The binder covers a mostly helical surface of prefoldin subunit 5 from Trichoplax, where methionine, leucine and aromatic side chains lie among polar and charged ones. Every structure here is computed, and every gain, loss or tie is likewise an estimate rather than a measurement.

Target sequence: MAAAESKAIDLAQLPIPQLEQLKSQLDEEVQMFTSSVNQLQLVQQKFVESSECVKKLSVDQYEAKEILVPMTDSLYVPGVLNNAHSLLVDIGTGYFADKNIKEGIEYFERKVKFVQEQLEKLQKLVMEKFNLRQAVIEHMQIKIEQHLAAQKSGAKA

Starting design, a 93-residue minibinder: SDLKKTKKKMKSLAKELLKVLKDAEKNGDTDFKDIKRKLKKIIDKYKKKNKDDKNEILKIQIDIFEFLLEDDDGDISNFFDSVKAFEKIVKSN

The binder's third helix lies against target residues including Phe33, Leu40, Phe114 and Leu122. Its fourth helix runs past the target's Gln39, Lys46 and Phe47, and its first meets Glu28 and Met32. Each variant is made from the running best, initially the starting design, and compared with it. Replacements are always in the binder.

## Variant 1: Leu3→Val

With Leu3→Val in place, the binder is predicted to bind about as well as before. Leu3, in the first helix, rests against the target's Glu28 and Glu29, and the shorter valine reaches both. The salt bridge from binder Lys7 to Glu28 disappears at no evident cost. The starting design remains the running best.

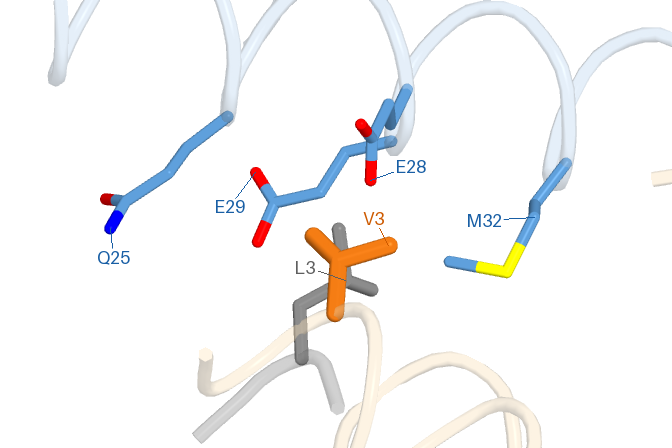
Leu3→Val beside target Gln25, Glu28, Glu29 and Met32, with the old side chain in gray, the new one in orange and the target's residues in blue. Throughout, dashed lines are the polar contacts of just the one model drawn; the discussion ignores those that don't recur across predictions.

## Variant 2: Asp71→Trp

Relative to the running best, predicted binding deteriorates with Asp71→Trp. Asp71 sits in the loop after the third helix, at the fringe of the target's Tyr107 and Lys111. The variant cannot be placed reliably on the target, so its contacts are unknown. A small acid may suit this positively charged neighborhood better than a bulky, neutral ring. Aspartate stays.

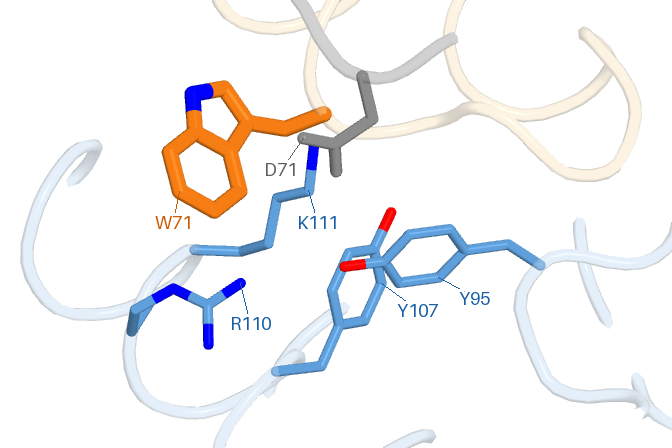
Asp71→Trp, laid onto the earlier design's pose, near target Tyr95, Tyr107, Arg110 and Lys111.

## Variant 3: Ile64→Met

The modelled interface for Ile64→Met is far better than that of the running best. Ile64, in the third helix, touches the target's Leu40 and Gln118. Methionine keeps these partners and also reaches Phe114 and Val115. Being long, unbranched and flexible, it probably settles among these largely nonpolar residues more easily than isoleucine does.

The binder also shifts. Its Ile57 gains contact with target Leu122 and its Ser82 forms a backbone hydrogen bond with Gln39, while its Ile89 leaves Ser36. Some of the benefit may come from this repositioning. The variant becomes the running best.

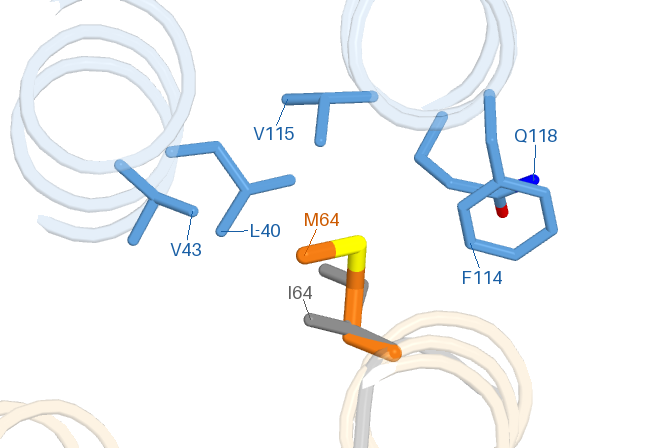
Ile64→Met among target Leu40, Val43, Phe114, Val115 and Gln118.

## Variant 4: Met64→Phe and Asp81→Leu

With Met64→Phe and Asp81→Leu together, the binder is expected to bind far worse. Phenylalanine touches the target's Leu40 and Val43 but gives up Phe114, Val115 and Gln118. In the fourth helix, Leu81 cannot form the salt bridge that aspartate makes with target Lys46. The pose moves, and binder Leu68 loses target Phe47.

A rigid ring may fit poorly where methionine can bend, and the missing charge pair may also matter, but the effects cannot be separated. Neither replacement is kept.

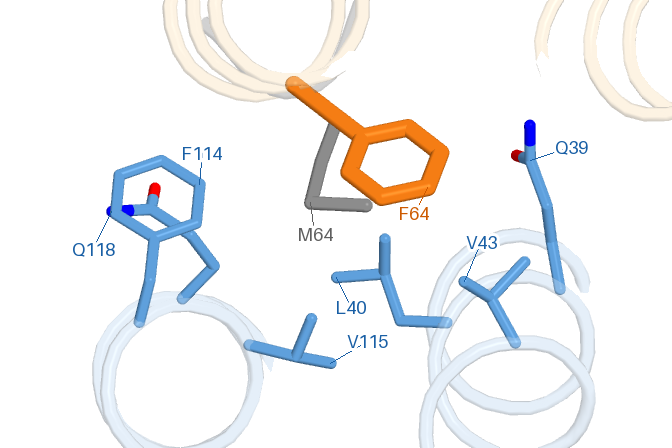
Met64→Phe near target Leu40, Val43, Phe114, Val115 and Gln118.

## Variant 5: Lys4→Gln

Predicted binding is essentially unchanged by Lys4→Gln. Neither side chain holds a lasting contact with the target from this position in the first helix, so the lost charge presumably matters little. Binder Ile57 slips off target Leu122 without apparent penalty. The running best stands.

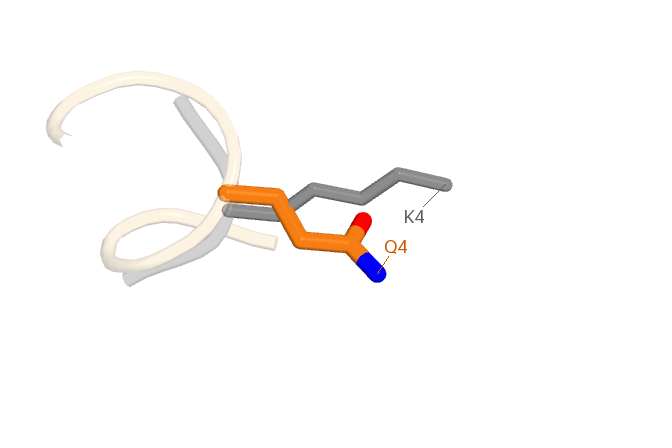
Lys4→Gln, with no target residue close enough to be drawn.

## Variant 6: Phe67→Asn and Asn93→Thr

For Phe67→Asn with Asn93→Thr, the computed interface is about equal to that of the running best. Phe67, in the third helix, lies against the target's Lys111 and Phe114. Asparagine still touches Phe114 and hydrogen-bonds to Lys111, including through the backbone, so polar bonding may compensate for the missing ring. At the binder's C-terminus, Thr93 keeps target Met32 and adds Gln31. The pair is not carried forward.

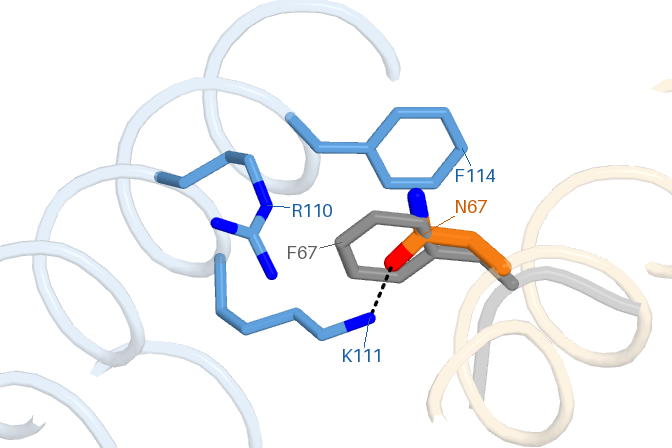
Phe67→Asn beside target Arg110, Lys111 and Phe114.

## Variant 7: Phe67→Thr

With Phe67→Thr, the binder is predicted to bind far worse. No dependable pose emerges, so there are no new contacts to compare with phenylalanine's hold on target Lys111 and Phe114. Losing the ring is unlikely to be the whole reason, since the asparagine variant holds its ground. Threonine branches close to the backbone, which may strain the helix or keep it from reaching these partners. Phenylalanine stays.

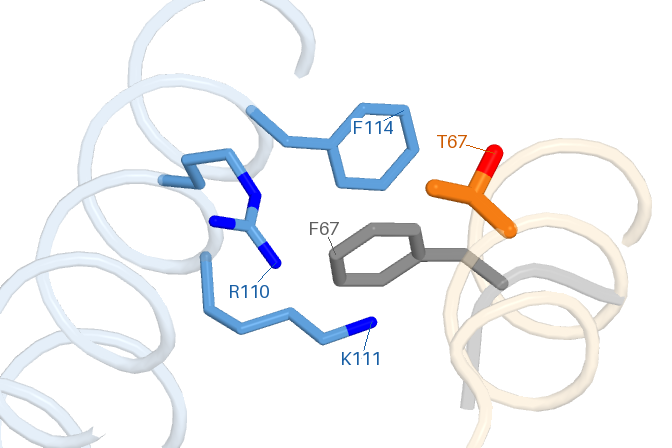
Phe67→Thr beside target Arg110, Lys111 and Phe114.

## Variant 8: Phe86→His and Asn93→Ile

Against the running best, modelled binding declines with Phe86→His and Asn93→Ile. At position 86, in the fourth helix, both rings only graze the target's Gln39. Ile93 keeps target Met32 and adds Gln31, as threonine does, and binder Ile57 also gains Met32. These contacts do not explain the decline, and neither replacement can be singled out. Both are dropped.

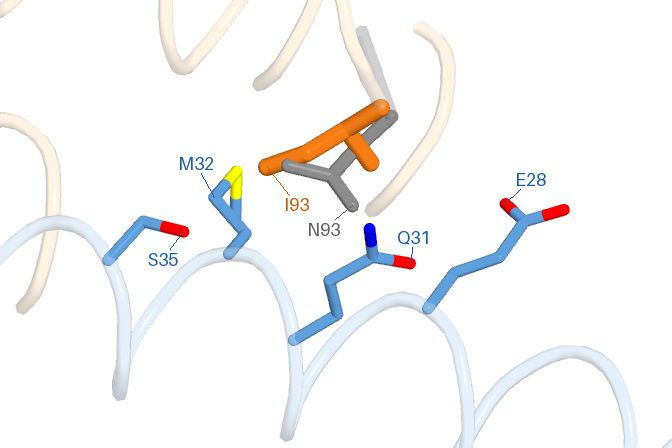
Asn93→Ile near target Glu28, Gln31, Met32 and Ser35.

## Variant 9: Asp63→Thr and Ile89→Ser

The predicted interface for Asp63→Thr with Ile89→Ser is worse than that of the running best. In the third helix, Thr63 settles against target Phe114, which aspartate only brushes. In the fourth, Ile89 spans the target's Met32, Ser35 and Gln39, whereas the small serine retains only Ser35.

The binder shifts, gaining a salt bridge from its Glu70 to target Arg110. Its Ile57 trades Leu122 for Met32 and Ser36, and its Ile60 loses Lys121. Reduced nonpolar cover at position 89 is a plausible cause, though it is not tested alone. The running best is retained.

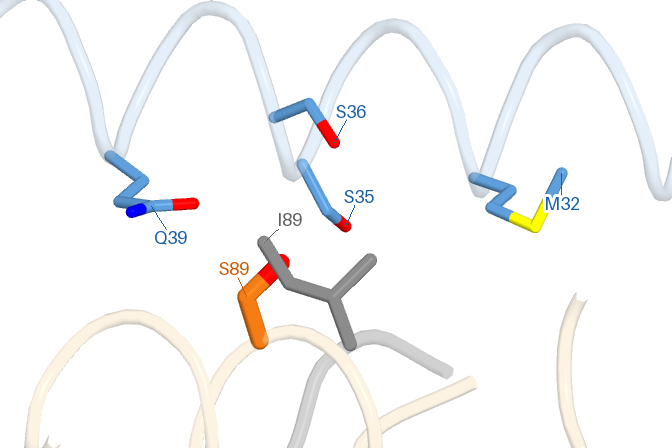
Ile89→Ser facing target Met32, Ser35, Ser36 and Gln39.

## Variant 10: Met64→Glu and Phe67→Asn

Carrying Met64→Glu and Phe67→Asn, the binder is expected to bind far worse. Of methionine's partners on the target, glutamate keeps only Leu40. Asn67 again hydrogen-bonds to Lys111 and touches Phe114, while the salt bridge to Lys111 passes from binder Asp71 to Glu70.

Because Asn67 is tolerated in variant 6, albeit with a different companion, suspicion falls on Glu64. Placing a carboxylate among nonpolar side chains means stripping away water with little in return. Neither replacement is adopted.

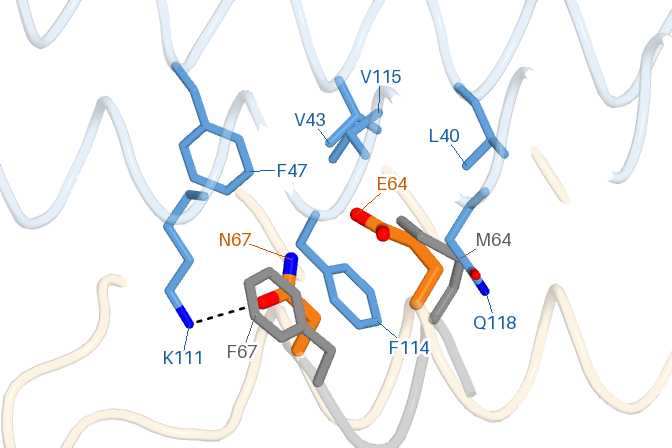
Met64→Glu and Phe67→Asn near target Leu40, Lys111, Phe114, Val115 and Gln118.

## Variant 11: Ile57→Leu

With Ile57→Leu, computed binding stays about level. Isoleucine, in the third helix, touches the target's Phe33 and Leu122, while leucine touches Phe33 and Met32. One nonpolar neighbor is exchanged for another, which suggests that either shape suits this patch. Isoleucine stays.

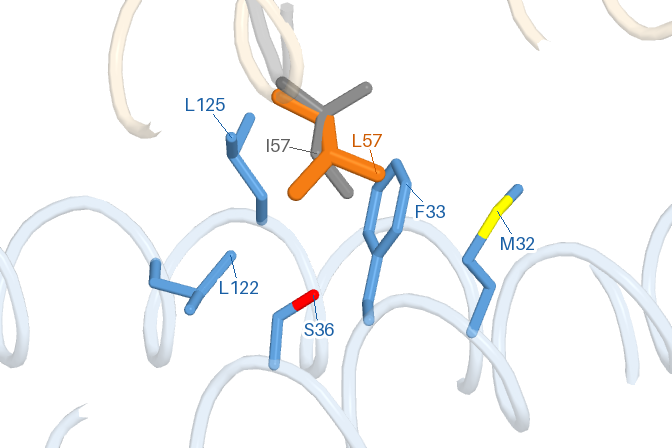
Ile57→Leu among target Met32, Phe33, Ser36, Leu122 and Leu125.

## Variant 12: Phe32→Val

The modelled interface for Phe32→Val roughly matches that of the running best. Binder Phe32, in the second helix, touches target Gly92 in the starting design but has no persistent contact in the running best, and valine has none either. Elsewhere, binder Asp2 approaches the like-charged target Glu5 with no clear effect. The replacement is not kept.

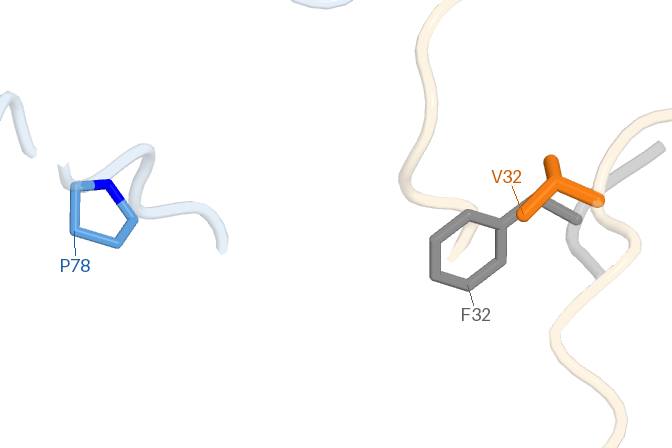
Phe32→Val near target Pro78.

## Variant 13: Gly74→Ala and Asn78→His

With Gly74→Ala and Asn78→His in place, the binder is predicted to bind better. In the running best, Asn78 of the fourth helix hydrogen-bonds to target Lys46. Histidine instead lies against Lys46, Phe47 and Phe108 and hydrogen-bonds to Ser50. Its ring offers both a flat face and polar nitrogens, a good match for this mixed site. Ala74, in the preceding loop, lightly touches target Tyr107, where glycine has no regular contact.

The pose adjusts. Binder Ile57 gains target Met32 and Ser36, and Phe67 gains a backbone hydrogen bond with Lys111. Meanwhile, binder Lys7 loses its salt bridge to Glu28, and Met64 leaves Phe114 and Val115, so those particular contacts appear dispensable. Histidine makes the more conspicuous new contacts, but alanine may help by stiffening the loop, and the credit belongs to the pair. This variant becomes the running best.

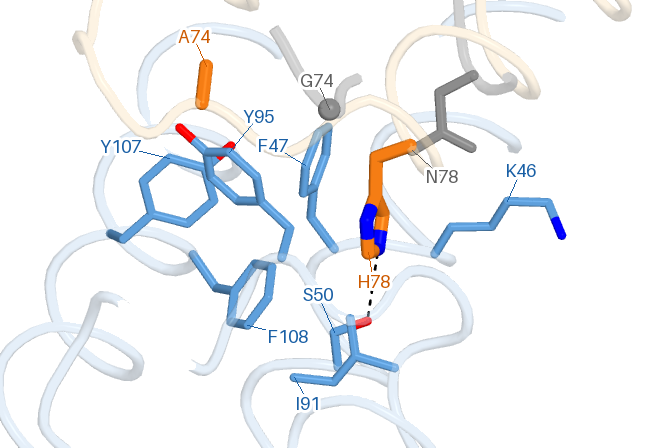
Asn78→His and Gly74→Ala near target Lys46, Phe47, Ser50, Tyr107 and Phe108.

## Variant 14: Phe67→Glu

Relative to the new running best, predicted binding holds steady with Phe67→Glu. Phenylalanine now lies against the target's Arg110, Lys111 and Phe114. Glutamate gives up Arg110, keeps Phe114 and the backbone hydrogen bond with Lys111, and adds a salt bridge to that lysine. Binder Asp75 loses a hydrogen bond to target Tyr107. Charge pairing plausibly offsets the losses, and glutamate, like asparagine, lacks threonine's early branch. Phenylalanine is retained.

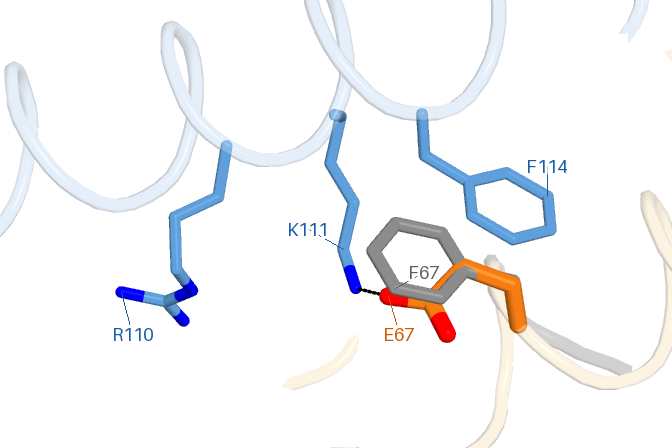
Phe67→Glu beside target Arg110, Lys111 and Phe114.

## Variant 15: Lys15→Glu

For Lys15→Glu, the computed interface is about as good as that of the running best. Neither residue engages the target consistently from this position in the first helix, which probably explains why even a charge reversal makes little difference. Lysine stays.

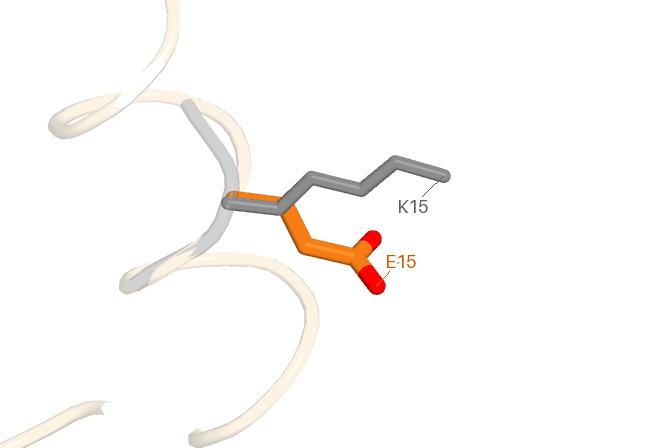
Lys15→Glu, with no target residue close enough to be drawn.

## Variant 16: Ala85→Ser

With Ala85→Ser, the binder is expected to bind about the same. Both small side chains only skim target Gln39 from the fourth helix, and the added hydroxyl finds no steady hydrogen bond to the target. The running best is unchanged.

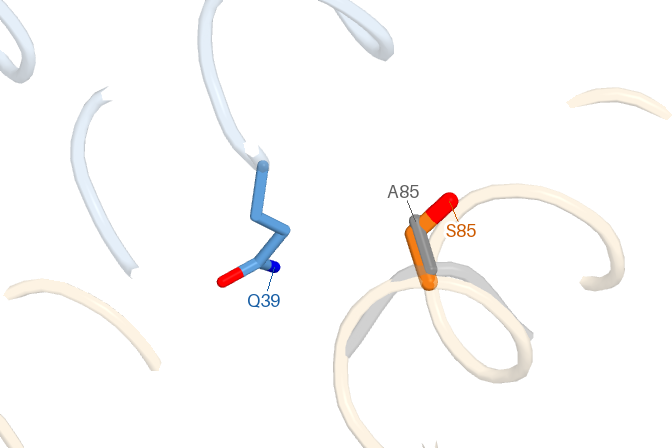
Ala85→Ser beside target Gln39.

## The final design

The best design overall is variant 13, which carries Ile64→Met, Gly74→Ala and Asn78→His. Its interface is modelled with confidence, and it is predicted to bind far better than the starting design.

Final sequence: SDLKKTKKKMKSLAKELLKVLKDAEKNGDTDFKDIKRKLKKIIDKYKKKNKDDKNEILKIQIDMFEFLLEDDDADISHFFDSVKAFEKIVKSN

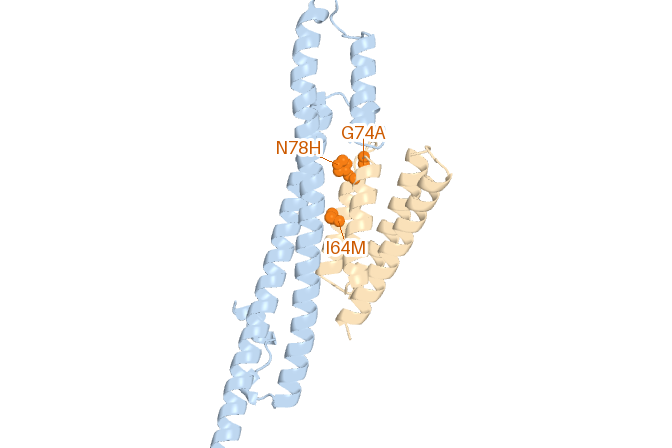
The whole final complex, with the target in pale blue, the binder in pale orange and the side chains that differ from the start as orange spheres.

## What the target wants from a binder

The predictions favor a nonpolar face on the binder's third helix. Above all, they favor flexible methionine at position 64, against target Leu40. Isoleucine or leucine serves at 57, by Phe33, while Ile60 covers Lys121 and Leu122, and Leu68 meets Phe47. Position 67, facing Lys111 and Phe114, accepts phenylalanine, glutamate and apparently asparagine.

In the following loop and fourth helix, the predictions favor histidine at 78, by target Phe47, Ser50 and Phe108, together with alanine at 74. The final model also pairs acids with the target's basic residues: Asp71 with Arg110 and Lys111, Asp73 with Lys99, and Asp81 with Lys46. Ile89 covers Ser35 and Gln39. The replacements tried at binder positions 3, 4, 15, 32 and 85 make little predicted difference.

The clearest things to avoid are threonine at 67 and tryptophan at 71. The predictions also count against glutamate or phenylalanine at 64, leucine at 81, histidine at 86 and serine at 89, though less firmly, since each is tested only alongside another replacement.